# Editing a minibinder against a STAS domain-containing protein

The target is a STAS domain-containing protein from Planctomycetota.

Target sequence: MLAIAPGWELEVDRGPGWLLAKLKSGDVNASDTPPLADELWSMLERHFVYRVVLDLDEIELLHSYLLGQLVLLDKRVREHGGMMRLCGLSSFNQRVLRLHGLDVRFPTYGDLEEAVMGFSRKPR

Starting binder sequence: MDEELEKLKRMLKSEKRQVRALIEYFEENADNFTSDDEELVNELKRHSIRFINLLRRRIAELERRERRRR

The predicted pose of the binder on its target:
């Protein structure tokens, strides 16, 4: 677990070939989102892993700064042959993602296990 | 205690601040962005403004419904 800014923590774990990160916002004073792209990129490089699952189930709002950080990280990871997957999004935040036109850019899954497997139970 | 209305107002306040932070971040790091990045940023800014307007409309609707039920 890593404190990355006042009111923000990153809970990090390793899976087979994945970095598993849960973004925790523990206080009402989570007004200043940290430079998440740089923080996560540094961890990916240190572990020589360029596949990341980001669990966002504690995030009340995918606000625009946070979305910008996700775009930057996704770009950096893909440039190195990796990928980023999201999980734990509320139905409200999934709508926010769609409203910003990012729903096709980021693979999203119901939970961490589905994201790691790359498997989603959908009708089709 | 109007929980839904207070939550929407808190979200609106947060989003307005974070859009400003987003703009400042890209301006401070402009040398690191390609023209493809610039287009992506412009789309993100445009959608963020639409989201703010959506939140404002939702808040106004709930406030109007509250007055009408009186």
């Amino acid at each position: 677990m890593l404190a990355i800014a006042p009111g923000w923590e990153l809970e990090v774990d390793r899976g087979p070939g994945w970095l598993l990160a849960k973004l925790k916002s523990g206080d009402v004073n989570a007004s200043d989102t940290p430079p998440l792209a740089d923080e996560l990129w540094s961890m990916l490089e240190r572990h020589f892993v360029y596949r990341v699952v980001l669990d966002l189930d504690e995030i009340e709002l995918l606000h625009s700064y946070l979305l910008g950080q996700l775009v930057l990280l996704d770009k950096r990871v893909r440039e190195h042959g990796g990928m980023m997957r999201l999980c734990g999004l509320s139905s409200f935040n999934q709508r926010v993602l769609r409203l910003h036109g990012l729903d096709v850019r980021f693979p999203t899954y119901g939970d961490l296990e589905e994201a790691v497997m790359g498997f989603s139970r959908k009708p089709r | 205690m109007d929980e839904e209305l207070e939550k929407l107002k808190r979200m609106l306040k947060s989003e307005k601040r974070q859009v400003r932070a987003l703009i400042e971040y890209f301006e401070e790091n402009a040398d690191n962005f390609t023209s493809d990045d610039e287009e992506l940023v412009n789309e993100l800014k445009r959608h963020s403004i639409r989201f703010i307007n959506l939140l404002r409309r939702r808040i106004a609707e709930l406030e109007r419904r509250e007055r009408r039920r009186r």

All structures here are predicted, and every verdict on binding is computed from them rather than measured.

## A21V/F51W

What happens when the binder takes A21V/F51W? Predicted binding is sharply reduced, and the starting design remains the running best. In that design, A21 on the first helix rests against target Y65, while F51 on the second sits among target L61, F92, V96, L99 and H100. The candidate cannot be placed reliably. Either larger side chain might crowd a close fit, but their effects cannot be separated.

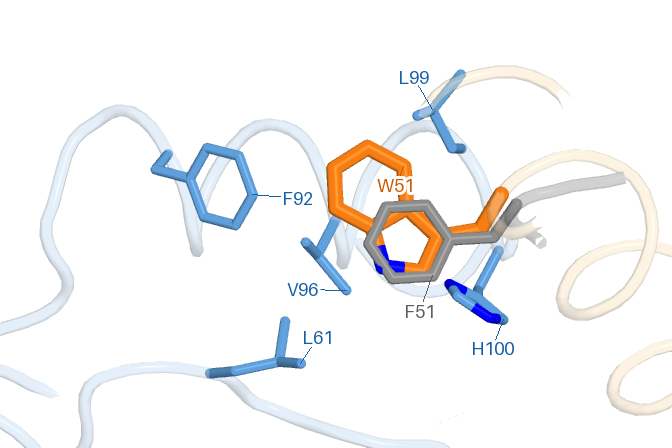
F51W is shown with target L61, F92, V96, L99 and H100, with the old side chain in gray, the new one in orange and target residues in blue. In every panel, a dashed line is a polar contact in that particular model; only those that persist from model to model count as bonds in the text.

## E15H/S48L

How does E15H/S48L fare? Predicted affinity is far lower, so both edits are dropped. Binder E15 and S48 reach target S64 from different helices: both hydrogen-bond to it, and E15 also bonds to its backbone. No dependable complex emerges after the edits. Leucine cannot make serine's side-chain bond and histidine lacks glutamate's reach, so either could disturb this polar anchor.

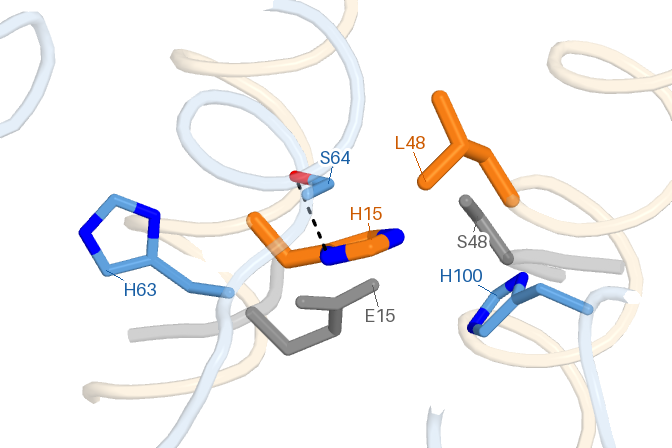
E15H/S48L is shown with target H63, S64 and H100.

## E15Q

What does E15Q do? It reduces predicted binding and is not kept. Binder Q15 preserves the hydrogen bonds to target S64 and adds contact with target H63, while binder Q18 gains a bond to target D32. These contacts do not explain the decline. Possibly a charged carboxylate accepts hydrogen bonds here better than a neutral amide.

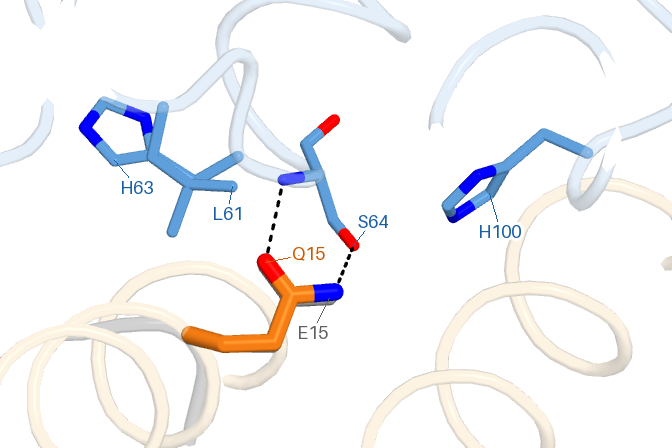
E15Q is shown with target L61, H63, S64 and H100.

## Q18L/L22Y

What follows from Q18L/L22Y? Predicted affinity falls steeply, leaving the running best in place. On the binder's first helix, Q18 lies against target H63 and Y65, and L22 against target S64 and Y65. The candidate's position is too uncertain to read new contacts. Tyrosine may be too bulky for leucine's place, though neither edit can be blamed individually.

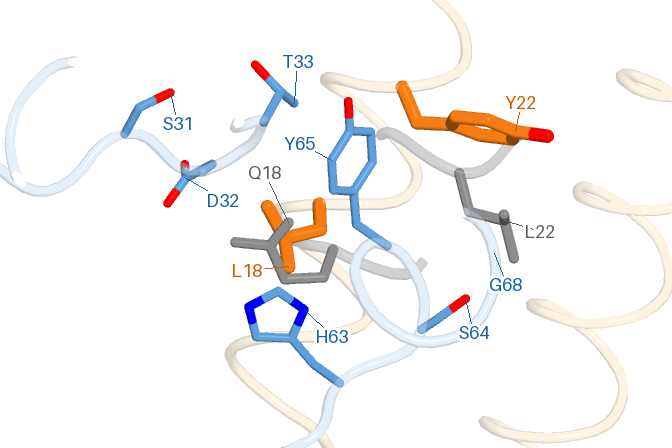
Q18L/L22Y is shown with target S31, D32, T33, H63, S64, Y65 and G68.

## M11N

How does the binder respond to M11N? Predicted binding is greatly reduced, and methionine stays. Binder M11, on the first helix, spans target E60, L61 and F92, whereas the shorter, polar asparagine reaches only L61. In this version of the binder, the lost nonpolar packing may matter.

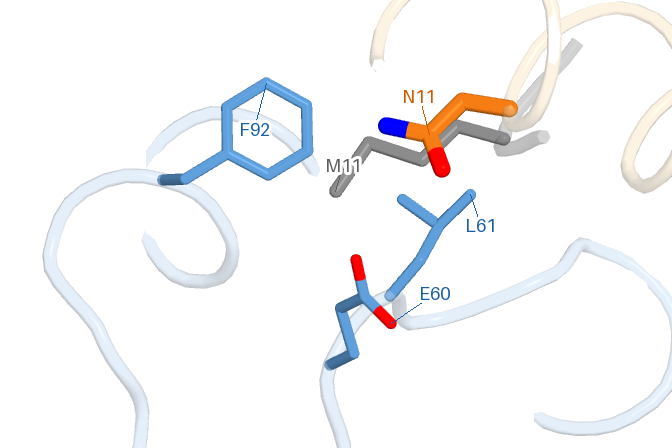
M11N is shown with target E60, L61 and F92.

## S48N

What is the effect of S48N? The candidate has much lower predicted affinity and is set aside. Binder S48 hydrogen-bonds to target S64, but with asparagine there the binder finds no reliable placement. Since asparagine can also form hydrogen bonds, polarity alone seems insufficient. The site probably depends on serine's small size and the position of its hydroxyl.

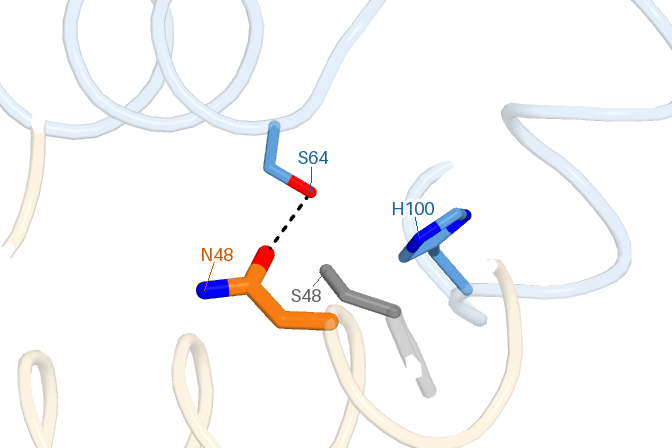
S48N is shown with target S64 and H100.

## R17M/S48D

Where does R17M/S48D leave the design? Predicted binding is severely reduced, and neither edit is carried forward. Binder R17, on the first helix, forms a salt bridge with target D32 that neutral methionine cannot make. Aspartate meanwhile brings bulk and charge to the binder serine's place beside target S64. The modelled complex is unreliable, and either edit could be responsible.

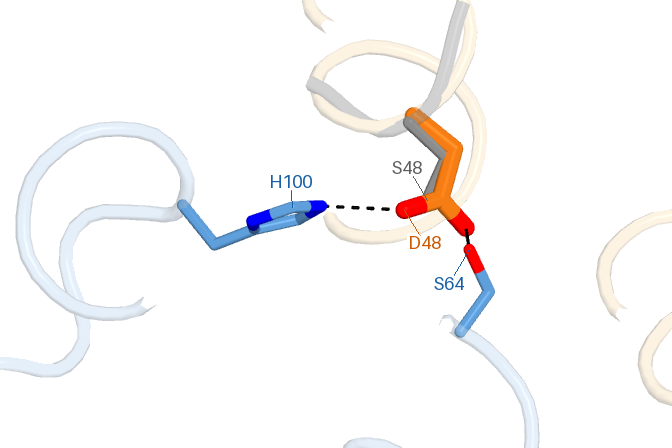
S48D is shown with target S64 and H100.

## L44F/S48D

What comes of L44F/S48D? Again predicted affinity is far lower, and the starting design stands. Binder L44 touches target L67 and H100, one helical turn from the serine that bonds to target S64. No clear binding arrangement survives. Phenylalanine may crowd the site, but every replacement of binder S48 so far has given this result, so S48D alone might account for it.

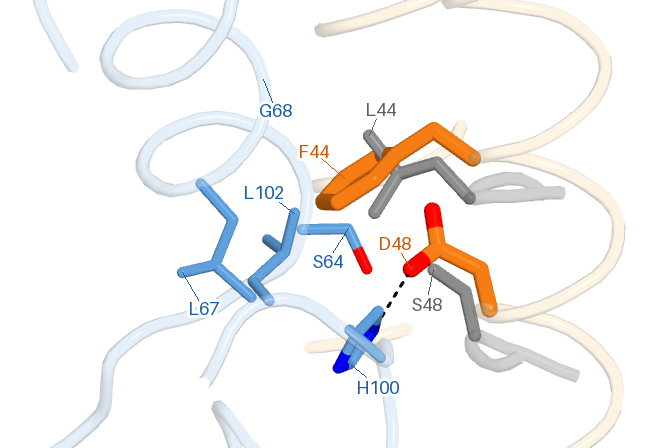
L44F/S48D is shown with target S64, L67, G68, H100 and L102.

## D36E

What does D36E change? Predicted binding is improved, and this candidate becomes the running best. Binder D36, near the start of the second helix, has no consistent contact with the target. Glutamate is one methylene longer and settles against target K75. The extra reach probably helps by bringing an acidic side chain alongside the positive lysine, although no salt bridge appears.

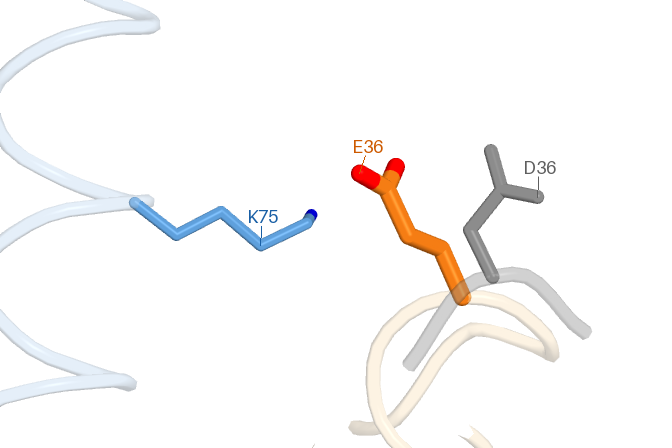
D36E is shown with target K75.

## L22N

How does L22N compare with the running best, which carries D36E? Its predicted affinity is much lower, so leucine stays. Binder L22 lies against target S64 and Y65, and with asparagine the binder has no trustworthy position. The two side chains are similar in size, which suggests that this spot needs a nonpolar surface.

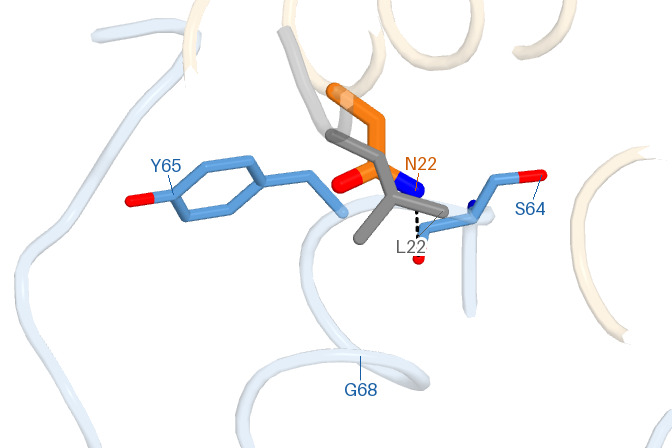
L22N is shown with target S64, Y65 and G68.

## L22H

What about L22H? Predicted binding drops heavily, and the edit is discarded. Binder leucine's packing against target S64 and Y65 gives way to an uncertain complex. Histidine offers a ring that could in principle stack with tyrosine, but its flat shape and polar nitrogens appear to be a poor substitute here.

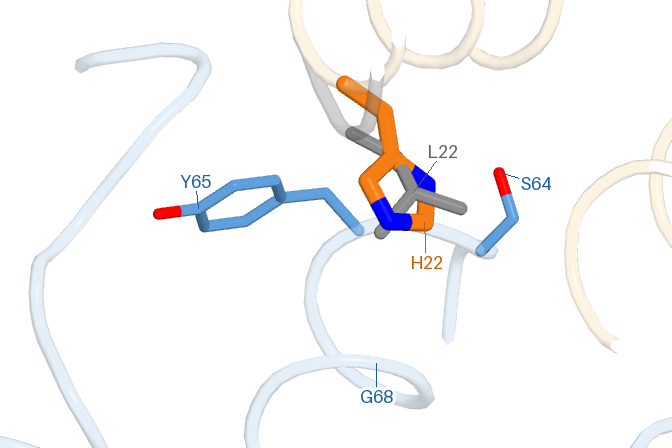
L22H is shown with target S64, Y65 and G68.

## D37E

How does D37E turn out? Predicted affinity is far lower, and the running best is retained. Binder D37, on the second helix, packs against target K75 and forms a salt bridge with it. Glutamate touches target L72 and K75 but loses the bridge, which passes to binder E36. The contacts do not readily explain so large a loss, though aspartate's shorter reach may give a better pairing geometry.

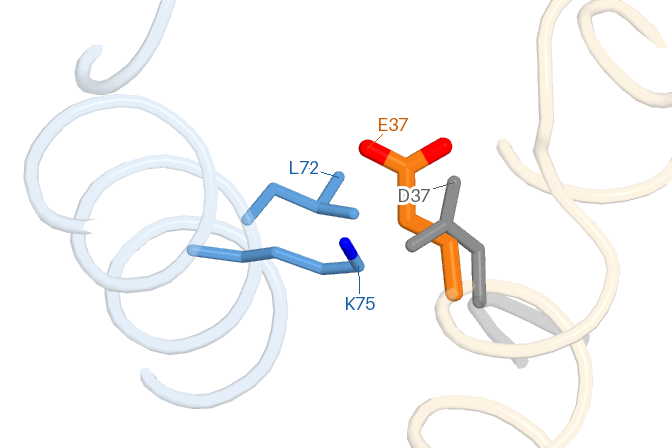
D37E is shown with target L72 and K75.

## E36K

What results from E36K? Predicted binding is strongly reduced, so glutamate stays. Binder E36 rests against target K75, whereas lysine makes no lasting contact. Repulsion between the two positive side chains is a plausible cause. Elsewhere, binder Q18 gains hydrogen bonds to target D32 and H63, evidently without making up the difference.

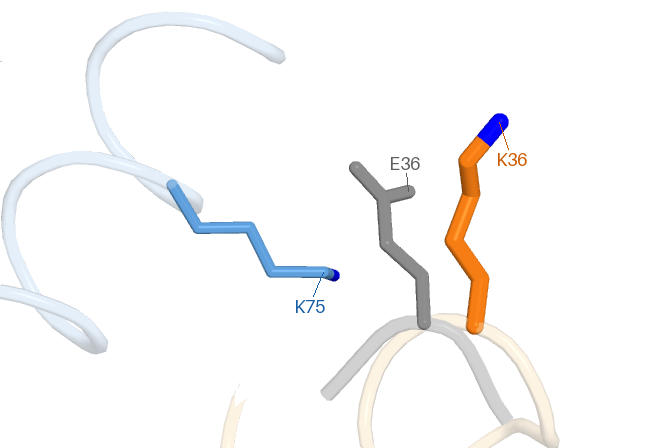
E36K is shown with target K75.

## L22V

What happens with L22V? This candidate has far lower predicted affinity and is not adopted. Valine is nonpolar, like the binder leucine that meets target S64 and Y65, yet the complex can no longer be modelled with confidence. It is shorter, branches closer to the backbone and favors helices less. Together with the asparagine and histidine results, this suggests that both leucine's shape and its hydrophobicity matter.

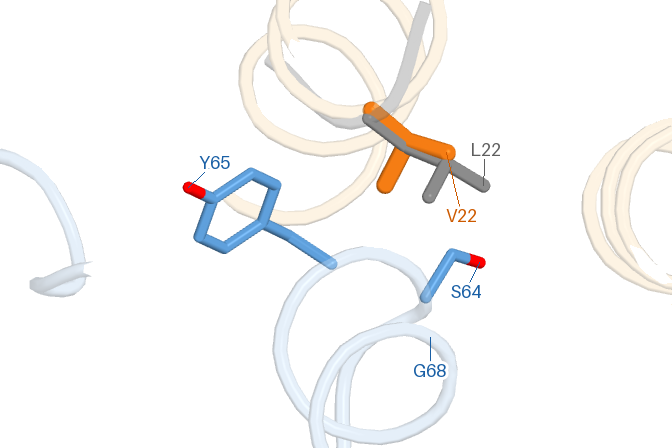
L22V is shown with target S64, Y65 and G68.

## Y25W/F51Q

How does the design respond to Y25W/F51Q? Predicted binding is greatly reduced, and both edits are left behind. Binder Y25, on the first helix, contacts target Y65 and L72, while binder F51 contacts target L61, V96, L99 and H100. The candidate has no well-defined placement. A polar amide probably suits that largely hydrophobic patch poorly, but the bulkier tryptophan could also contribute.

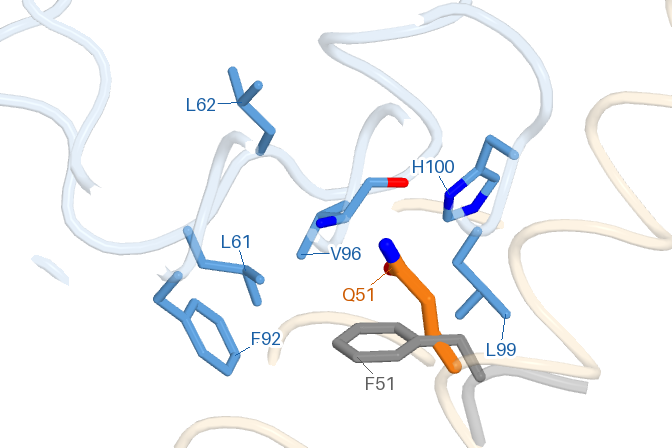
F51Q is shown with the candidate laid onto the earlier design's pose, beside target L61, L62, F92, V96, L99 and H100.

## L44V/R50I

What does L44V/R50I do? Predicted affinity is higher, and both edits join D36E in the running best. On the binder's second helix, L44 touches target L67 and H100, whereas V44 touches target S64 and V71. Binder position 50 only grazes target L99, whether arginine or isoleucine.

Other contacts shift too. Binder L22 gains target G68 and binder V41 gains target L72, while binder Y25 loses L72 and binder F51 loses target H100. Binder E36 comes close to the like-charged target E79. The smaller valine may let the helices settle more favorably, but neither edit is tested alone, so the credit belongs to the pair.

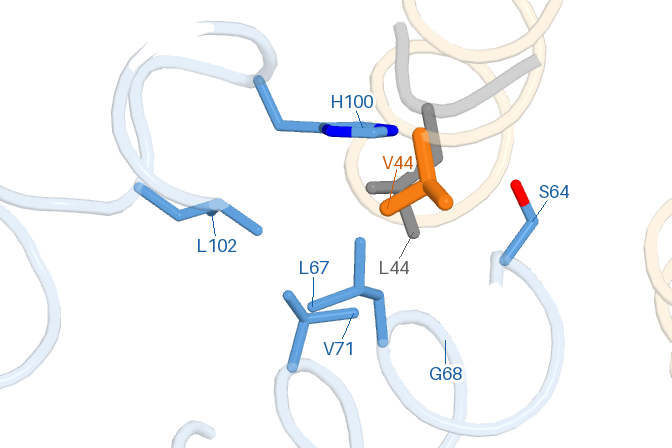
L44V is shown with target S64, L67, G68, V71, H100 and L102.

## M11N with D36E/L44V/R50I

How does M11N fare on this running best? Predicted binding is essentially unchanged, and methionine is retained. As before, binder M11 contacts target E60, L61 and F92, while asparagine keeps only L61. The same loss of contacts accompanied a large decline in the starting design, so those contacts alone cannot explain both results. The edited binder may depend less on this end of the interface.

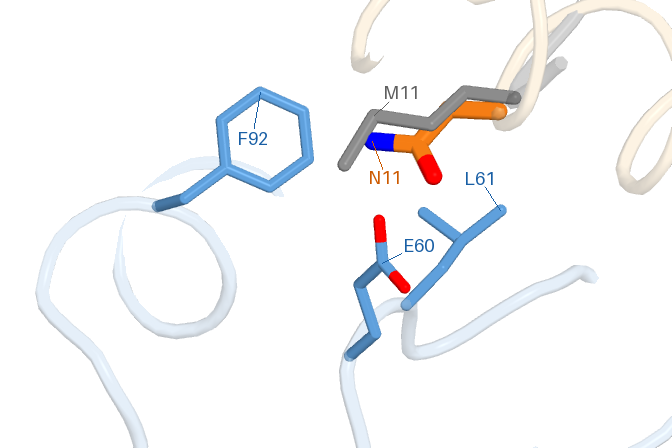
M11N is shown with target E60, L61 and F92.

## Q18A

What follows from Q18A? Predicted binding is improved, and the edit enters the running best. Alanine keeps the binder glutamine's contacts with target H63 and Y65. Nearby, binder E15 gains packing against target H63, and binder R17 against target D32. A small, helix-favoring residue may let its neighbors approach more closely while sparing the cost of immobilizing a long polar side chain.

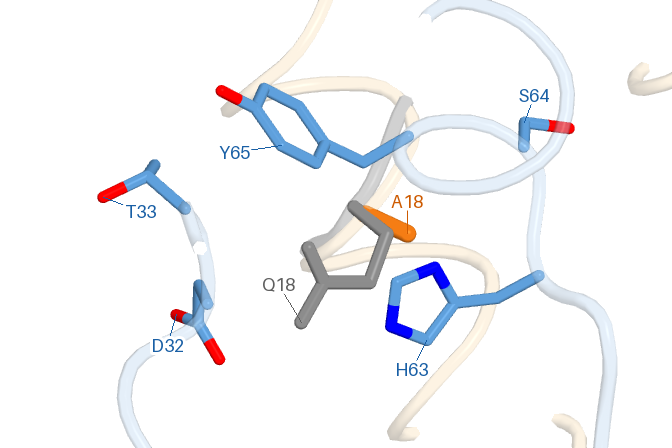
Q18A is shown with target D32, T33, H63, S64 and Y65.

## F51L

What is the effect of F51L? Predicted affinity is lower, so phenylalanine stays. Binder F51 contacts target L61, F92, V96 and L99, but leucine touches only target V96 and H100. Binder V44, I50 and R58 gain contacts with target L67, L99 and F92 respectively, while binder L54 loses L99. Despite this rearrangement, leucine seems too small to cover the patch as the aromatic ring does.

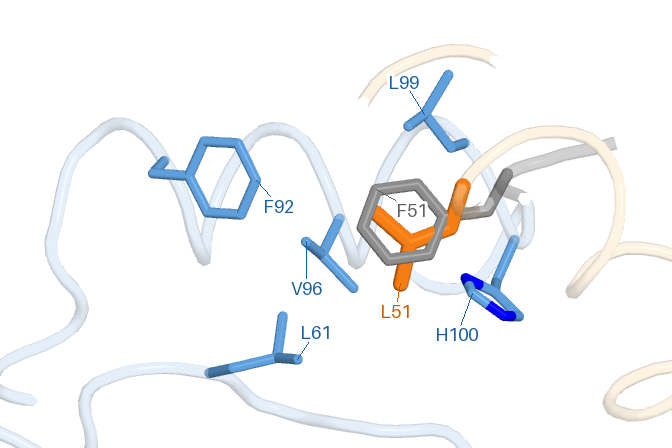
F51L is shown with target L61, F92, V96, L99 and H100.

## The resulting design

The best design overall carries Q18A/D36E/L44V/R50I. Its interface is modelled with confidence, and its predicted affinity is far higher than that of the starting design.

Final binder sequence: MDEELEKLKRMLKSEKRAVRALIEYFEENADNFTSEDEELVNEVKRHSIIFINLLRRRIAELERRERRRR

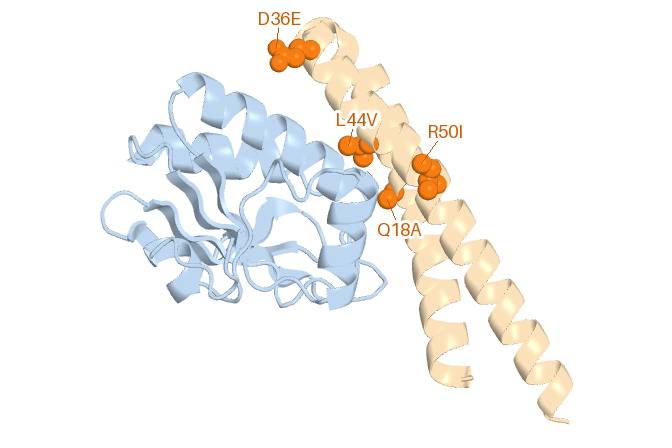
The whole final complex is shown with the target in pale blue, the binder in pale orange and the side chains that differ from the start as orange spheres.

## What this target wants from a binder

Around target S64, the predictions favor glutamate at binder position 15 and serine at 48, both as hydrogen-bond partners. Even the similar glutamine at 15 or asparagine at 48 reduces predicted binding. Against target Y65, they favor leucine at binder position 22 and a small alanine at 18, with binder A21 and Y25 completing the packing. Polar or shorter replacements at 22 are best avoided.

For the hydrophobic patch of target L61, F92, V96 and L99, the predictions favor phenylalanine at binder position 51. Leucine does less well, and tryptophan and glutamine appear only in pairs with much lower predicted affinity. Binder M11 borders this patch, but its importance depends on the rest of the design. Binder V44, against target S64 and V71, is favored together with I50.

Near target K75, the predictions favor acids of particular lengths: glutamate at binder position 36 and aspartate at 37. Lysine at 36 and glutamate at 37 are strongly disfavored. Salt bridges from binder R10 to target E60 and from binder R17 to target D32 also appear in the final model, though neither is tested alone. Overall, the predictions favor close-fitting side chains at the center of the interface and complementary charges at its edges.